Mutating a minibinder against a Burkholderiaceae C-type lectin domain

The starting design was a helical minibinder of 63 residues that lay mainly with its third helix against the target, a C-type lectin domain-containing protein from Burkholderiaceae. All structures and outcomes here were computed, and none was measured at the bench.

Target sequence, possibly one domain of the full protein: MRVLMAWVLSMSVGSMSSVALASDQIFTGTFEGTGRACSGALHVRAKTIEWESAYSVCKATHYEILEKTLDRDRERVVFHLKQRGNRCRYSVIEVEHASGYTWNVSGYQSLEGFQKRDLPEWGNSPLPERQVLSCLMTKTD

Starting binder sequence: QAFDRALMEMLKRILKDPDLSPEDRQIVQKQLRYFQKYGIDTFGDRSRKAIKIISRYLREQEQ

A model of the two together, with the target as the first chain:
Amino acid sequence: MRVLMAWVLSMSVGSMSSVALASDQIFTGTFEGTGRACSGALHVRAKTIEWESAYSVCKATHYEILEKTLDRDRERVVFHLKQRGNRCRYSVIEVEHASGYTWNVSGYQSLEGFQKRDLPEWGNSPLPERQVLSCLMTKTD
Amino acid sequence: QAFDRALMEMLKRILKDPDLSPEDRQIVQKQLRYFQKYGIDTFGDRSRKAIKIISRYLREQEQ
């Protein structure tokens, strides 16, 4: 009886941890960048996102998910920050797995900028609000 | 910085791939020239597109 209870308890705890939203947990964690623009950290948590970088400080805030793809060939999520401080330049953060611990993290200054990102007039525009930051970052946990 | 050097070396390796499309080759060439002249700067659409090409290349090499 004691051995069976202890074994069941251990298995139940392990099983609950294994079942807990593995697909959502792949995006949760800390991503670290280097270089002039990309140095800093992105912290993705269950309900908040925080991104401190060289030219922008996005303190922890709630997000909504605009897009999510989770299959063998593509692991990608797009966050929309509903509230941001004056020092936070990005309202949309795209996170896409590249390989191993390397992730592509892109910041867009508006939802419109994200939606129009592939239009030539946006890519060739010198306007500050059309600028995107794109970083190769390392997921450290 | 080791990451910045690794990034430039990755762009050079991608350019040696004979299967790289003409469009992607132009993007990577422009990005490499930009980094060589101005240092690593990831602002703008050129950098976004180049980093997506790098990311795809990394995924293809793993599998």

Along that helix, the binder's Arg48 formed a salt bridge with target Asp118, and its Lys52 paired with target Glu94 and Glu96. Binder Ile51 and Ile54 leaned on target Leu136, as did Phe3 from the binder's first helix. Farther along, binder Ser55, Arg59 and Glu62 followed the target from His97 to Gly100. Each mutant was compared with the incumbent, meaning the best design up to that point.

The first mutant had arginine in place of Gly44, in the binder loop leading into the third helix, and its predicted binding was weaker than the starting design's. The glycine had only grazed target Val132, and with arginine the binder could not be placed reliably. The turn may need a small or flexible residue, but there were no dependable new contacts to confirm that.

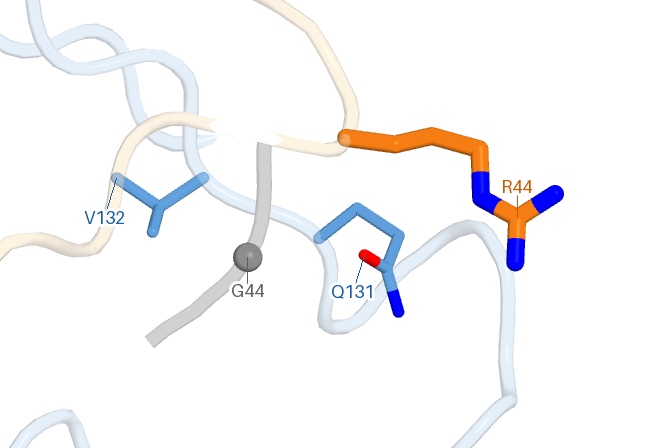
Arginine (orange) in place of binder Gly44 (gray) near target Gln131 and Val132 (blue), with the mutant laid onto the earlier design's pose. Each close-up shows one of several predicted models, with close polar atoms joined by dashes; the discussion ignores those that don't recur across predictions.

Valine in place of Ser55, on the third helix, made the binder far superior to the incumbent in predicted binding. Serine had rested against target Ala98, whereas valine lay against both Ala98 and Asn104. Binder Leu58 also settled onto target Ala98 and binder Lys52 gained a hydrogen bond to target Asn104, although binder Ile51 left target Cys135. A branched, nonpolar side chain probably covered this strand surface better than a small hydroxyl group did. Val55 was carried forward.

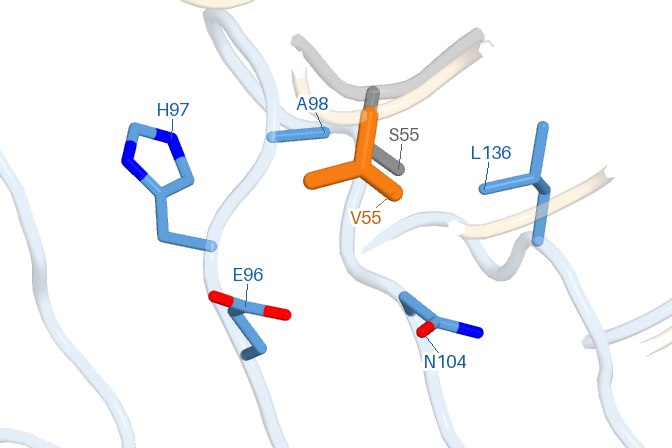
Valine in place of binder Ser55, with target Glu96, His97, Ala98, Asn104 and Leu136.

The mutant with glutamate in place of Asp41, in the binder's loop, roughly kept its predicted affinity. Both side chains lay against target Arg36, but the aspartate's salt bridge gave way to a hydrogen bond between the backbones. Nearby, backbone bonding to target Ser134 passed from binder Thr42 to Gly44. The gains and losses seem to have cancelled, and the incumbent stayed.

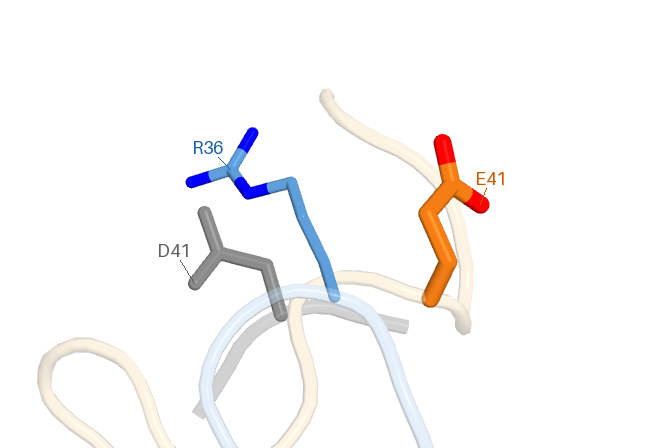
Glutamate in place of binder Asp41 beside target Arg36, with the old binder laid onto the new pose.

Asparagine in place of Gln1, glutamate in place of Phe43 and arginine in place of Lys52 were together predicted to hinder binding severely. Binder position 1 made no lasting contact either way. In the loop, Phe43 had touched target Ala37, Tyr55 and Leu133, and glutamate kept only Ala37. Arg52 abandoned the lysine's partners, target Glu94, Glu96 and Asn104, for Asp118. Either loss could have mattered, and the set was dropped.

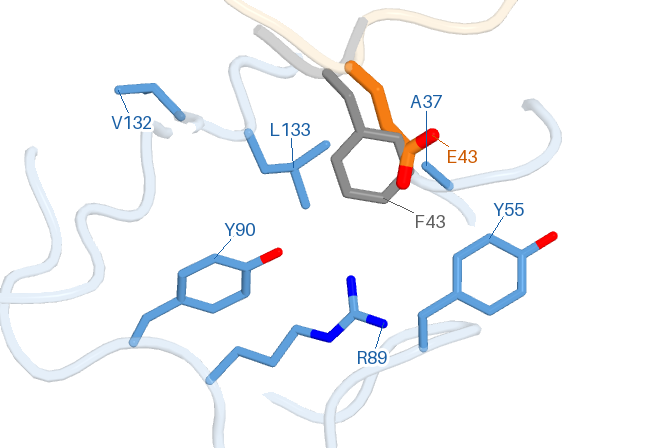
Glutamate in place of binder Phe43, with target Ala37, Tyr55, Arg89, Tyr90, Val132 and Leu133.

With tyrosine in place of Phe3 and aspartate in place of Phe43, modelled binding improved. In the incumbent, Phe3 had rested on target Leu136. Tyrosine kept that contact, spread across target Thr34, Gly35 and Cys38, and hydrogen bonded to the Leu136 backbone. Asp43 only skimmed the target, and the binder's loop lost its salt bridge to target Arg36 and its bonds to Ser134. The tyrosine, which adds a hydroxyl to the same ring, looked the likelier source of the gain, but it was not tested alone. Both mutations entered the incumbent.

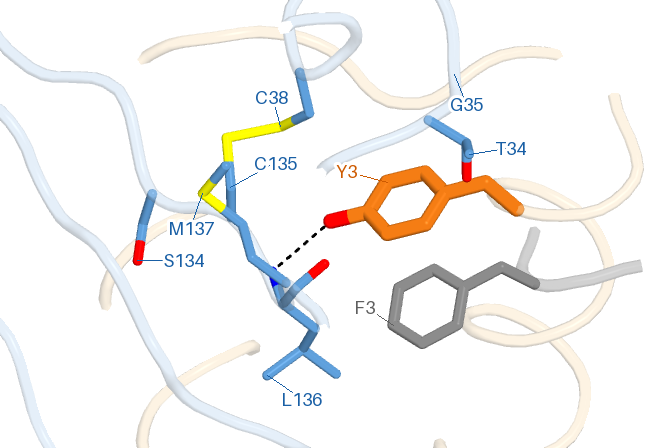
Tyrosine in place of binder Phe3, with target residues including Thr34, Gly35, Cys38 and Leu136.

Glutamate in place of Leu7 with glutamine in place of Asp45 gave much weaker computed binding than the incumbent. On the first helix, Leu7 had sat against target Leu136, which glutamate hardly reached. Position 45, at the start of the third helix, made only glancing contacts either way, but binder Gly44 and Arg48 lost their hold on target Val132. A charge beside a nonpolar patch and a disturbed helix start were both plausible causes. Neither mutation was kept.

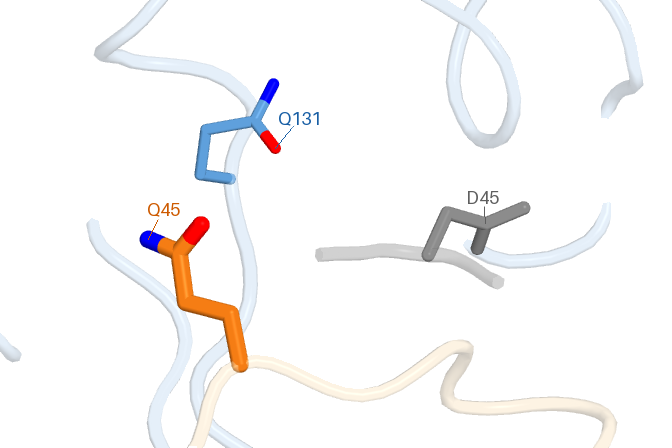
Glutamine in place of binder Asp45 near target Gln131, with the old binder laid onto the new pose.

Proline in place of Asp43, phenylalanine in place of Lys52 and serine in place of Glu62 left the binder far inferior to the incumbent in the predictions. No trustworthy bound arrangement emerged. Asp43 had contributed little contact, but Lys52 had paired with target Glu94 and Glu96, and Glu62 had hydrogen bonded to target Ser99. This mutant could not separate those losses from a stiffened loop, and it was discarded.

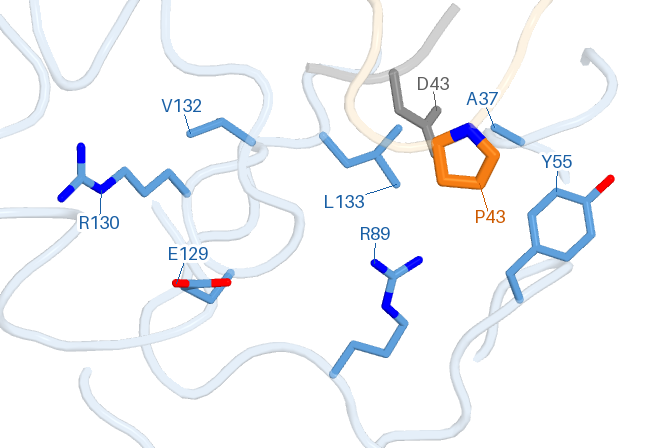
Proline in place of binder Asp43, with target residues including Ala37, Glu129, Val132 and Leu133.

The mutant with only phenylalanine in place of Lys52 lost a great deal of predicted affinity and was also set aside. Its placement was again uncertain, so this mutation alone sufficed to unsettle the modelled complex. An aromatic ring offers neither a positive charge for target Glu94 and Glu96 nor a hydrogen bond donor for Asn104, which probably explains the loss.

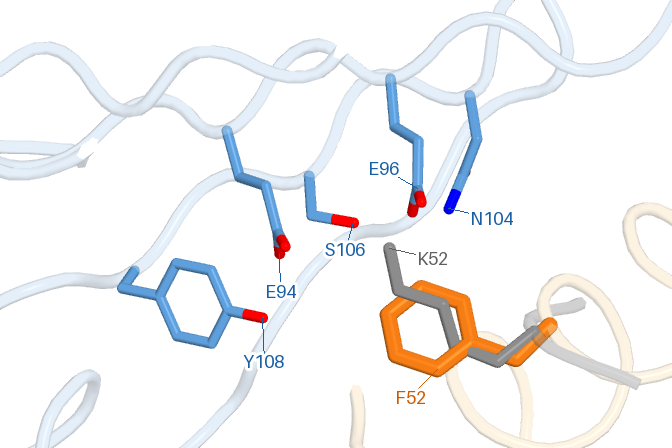
Phenylalanine in place of binder Lys52, with target Glu94, Glu96, Asn104, Ser106 and Tyr108.

Valine in place of Phe35, phenylalanine in place of Arg48 and threonine in place of Val55 hindered modelled binding. Position 35, on the binder's second helix, had no regular target partner before or after. Phe48 still lay against target Tyr108, Val132 and Ser134 and added Leu133, but it lacked the arginine's salt bridge to target Asp118 and its bond to the Arg117 backbone. Thr55 kept the valine's contacts with a more polar side chain. The lost polar links at 48 may have contributed, though nothing isolated them. The incumbent was retained.

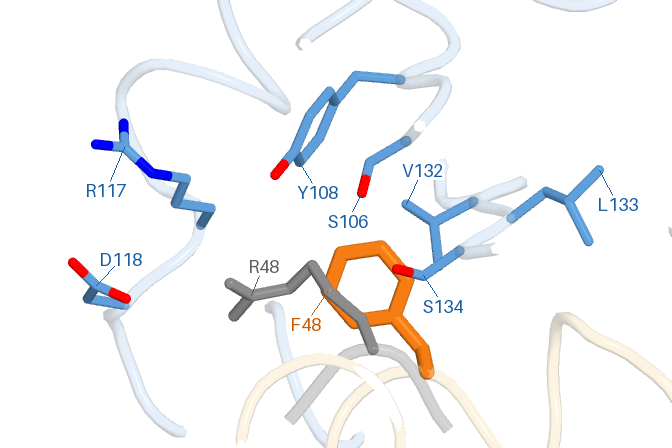
Phenylalanine in place of binder Arg48, with target residues including Tyr108, Arg117, Asp118, Val132 and Ser134.

For glutamine in place of Arg48 with arginine in place of Lys52, predicted binding worsened sharply. Gln48 hydrogen bonded to target Tyr108 and Ser134 but released Arg117 and Asp118. Arg52 once more left the target's glutamates for Asp118, which here brought it close to the positive charge of target Arg117. Both mutants containing Arg52 thus showed the same switch, suggesting that the lysine's shape mattered as well as its charge. The pair was not kept.

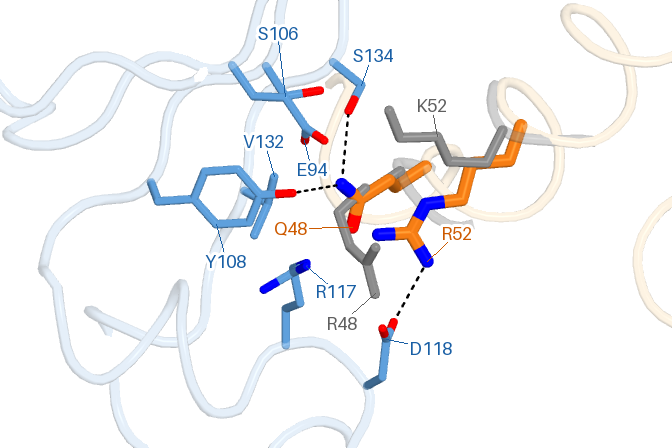
Glutamine in place of binder Arg48 and arginine in place of binder Lys52, with target Glu94, Tyr108, Arg117, Asp118 and Ser134.

Arginine in place of Met10, leucine in place of Ile54 and lysine in place of Glu62 produced weaker computed binding than the incumbent. Binder positions 10 and 54 remained at the fringe of target Leu136, while binder Leu7 lost its contact there. Near the end of the third helix, Lys62 gave up the glutamate's hydrogen bond to target Ser99 and found no stable replacement. Either site could have been responsible, and all three mutations were dropped.

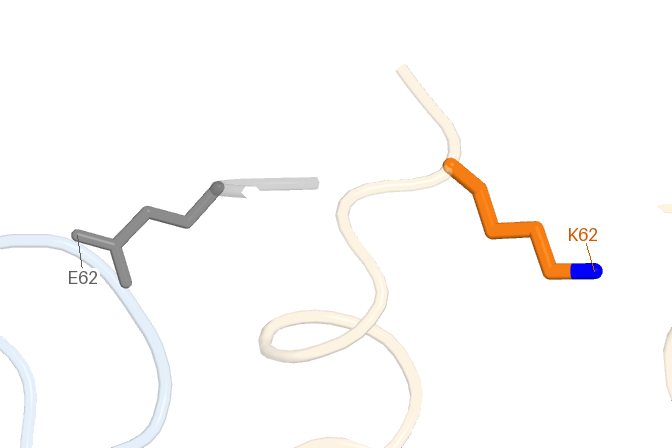
Lysine in place of binder Glu62, with the old binder laid onto the new pose and no target residue near enough to draw.

Glutamate in place of Arg5, glutamate in place of Asp43 and asparagine in place of Ile51 made the binder superior to the incumbent in predicted binding. Position 5 stayed out of steady contact. Where Asp43 had merely brushed the surface, Glu43 formed a salt bridge with target Arg89, hydrogen bonded to Tyr90 and lay along Gln131, Val132 and Leu133. Its extra methylene presumably supplied the reach, although the earlier Glu43 mutant had not made these contacts, so context seemed to matter.

Binder Asn51 stayed against target Ser134, left Leu136 and took over hydrogen bonding to target Asn104 from binder Lys52. Binder Ile54 meanwhile settled onto target Leu136. The credit could not be divided from this mutant alone, and all three mutations were carried forward.

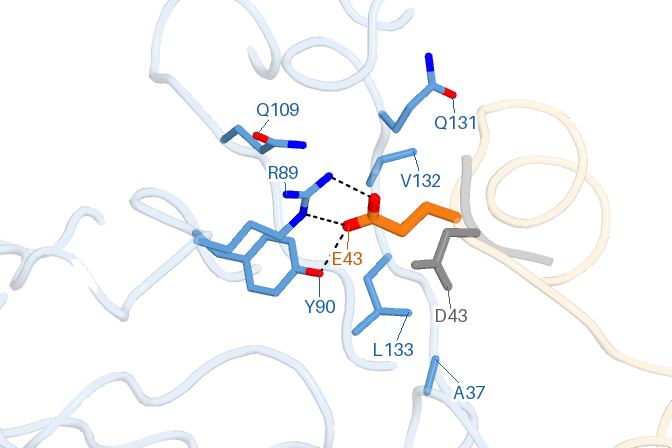
Glutamate in place of binder Asp43, with target residues including Arg89, Tyr90, Gln131, Val132 and Leu133.

The mutant with valine in place of Ser47, on the third helix, lost much of its expected affinity. Both residues only grazed target Ser134, so the local contacts did not explain the result. Elsewhere, binder Tyr3 left target Cys38 and binder Glu43 left target Gln131 and Val132, hinting that the branched side chain altered how the binder sat. Ser47 stayed.

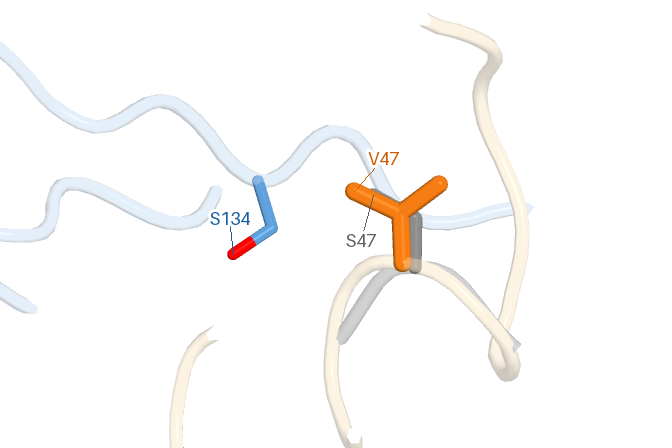
Valine in place of binder Ser47 beside target Ser134.

Aspartate in place of Glu43 together with lysine in place of Glu62 was predicted to hinder binding greatly. The shorter acid lost target Arg89 and Tyr90 and scarcely met Val132 and Leu133. Lys62 lost the bond to the backbone of target Gly100 and only skimmed His97 and Ser99. This fitted the idea that reach mattered at 43, but the charge reversal at 62 could have shared the blame. Both glutamates were retained.

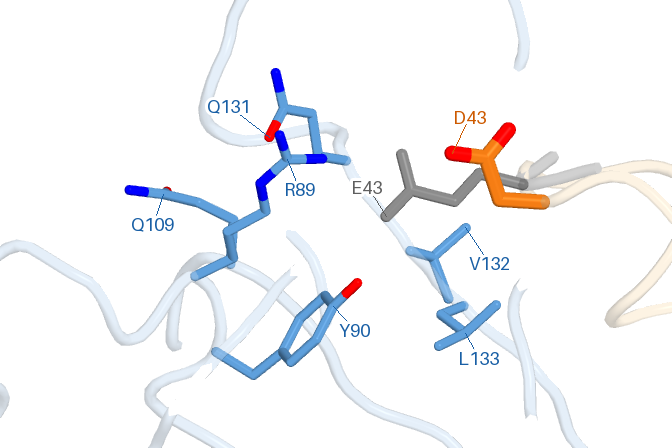
Aspartate in place of binder Glu43, with target Arg89, Tyr90, Gln109, Gln131, Val132 and Leu133.

With aspartate in place of Ile40 and serine in place of Thr42, both in the binder's loop, modelled binding worsened. Ile40 had leaned on target Arg36, whereas Asp40 hydrogen bonded to it, and Ser42 gained a backbone bond to target Ser134. However, binder Glu43 lost target Tyr90 and Gln131, and binder Tyr3 lost target Cys38. The new bonds may have drawn the loop away from more useful contacts, and the incumbent stood.

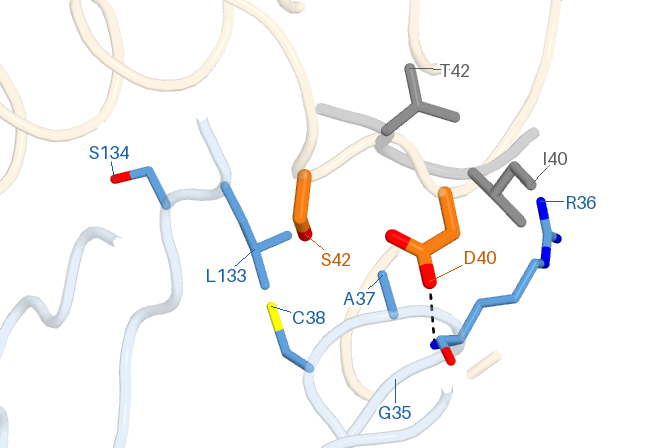
Aspartate in place of binder Ile40 and serine in place of binder Thr42, with target Gly35 through Cys38, Leu133 and Ser134.

On its own, aspartate in place of Ile40 gave far weaker predicted binding than the incumbent and was rejected. It again bonded to target Arg36, and binder Tyr3 and Glu43 suffered the same losses. Ser42 had apparently softened the damage, though the contacts did not show how, since Thr42 now made the same backbone bond to target Ser134. Extra hydrogen bonds at the mutated site were a poor guide to the whole interface.

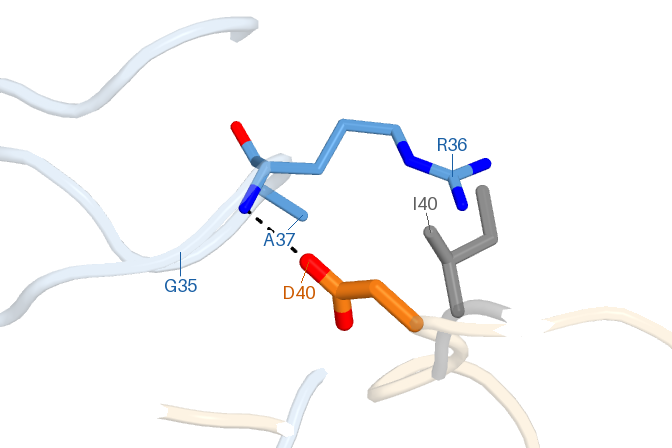
Aspartate in place of binder Ile40, with target Gly35, Arg36 and Ala37.

Threonine in place of Asp45 made the binder far inferior to the incumbent in computed binding. Aspartate had rested on target Gly123, while threonine held no consistent contact. The whole binder shifted, and its Tyr3 came away from target Gly35, Cys38 and Leu136. Aspartate often stabilizes the beginning of a helix, and such a role would fit both this result and the earlier mutant containing Gln45. The mutation was not kept.

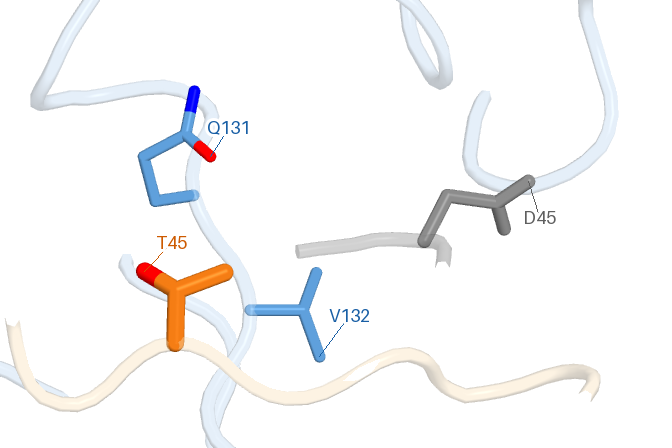
Threonine in place of binder Asp45 near target Gln131 and Val132, with the old binder laid onto the new pose.

The best design overall carried tyrosine in place of Phe3, glutamate in place of both Arg5 and Phe43, asparagine in place of Ile51 and valine in place of Ser55. It was predicted to bind far better than the starting design, and its interface was modelled with confidence.

Final binder sequence: QAYDEALMEMLKRILKDPDLSPEDRQIVQKQLRYFQKYGIDTEGDRSRKANKIIVRYLREQEQ

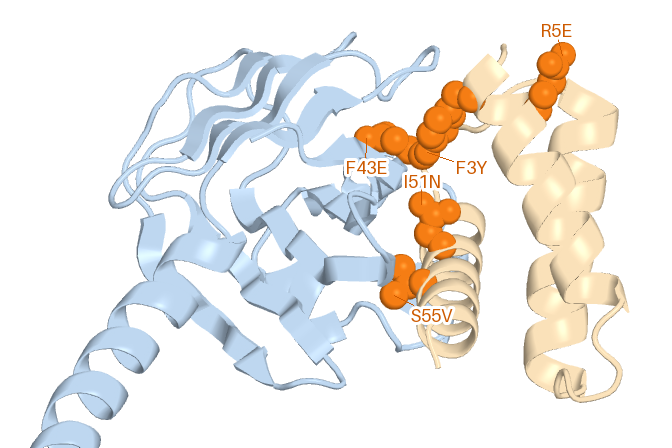
The whole final complex, with the target in pale blue, the binder in pale orange and the side chains that differ from the start as orange spheres.

Against this target, the predictions favored a binder helix carrying lysine at 52 for target Glu94 and Glu96, and a compact nonpolar valine at 55 over target Ala98 and Asn104. Single mutations supported both choices. Combined mutations pointed, less directly, to arginine at 48 for target Asp118, asparagine at 51 for target Asn104 and glutamate at 62 for target Ser99 and Gly100. They likewise favored tyrosine at 3, spanning target Thr34, Cys38 and Leu136, and a glutamate at 43 long enough to reach target Arg89 and Tyr90.

The predictions also favored keeping the binder's Ile40, Gly44, Asp45 and Ser47, which made modest contacts but apparently set how it sat. The changes to avoid were an aromatic residue at 52, an acid at 40, arginine at 44 and branched replacements at 45 or 47. Arginine at 52, lysine at 62 and new charges beside target Leu136 also looked unfavorable, although each was seen only alongside other mutations.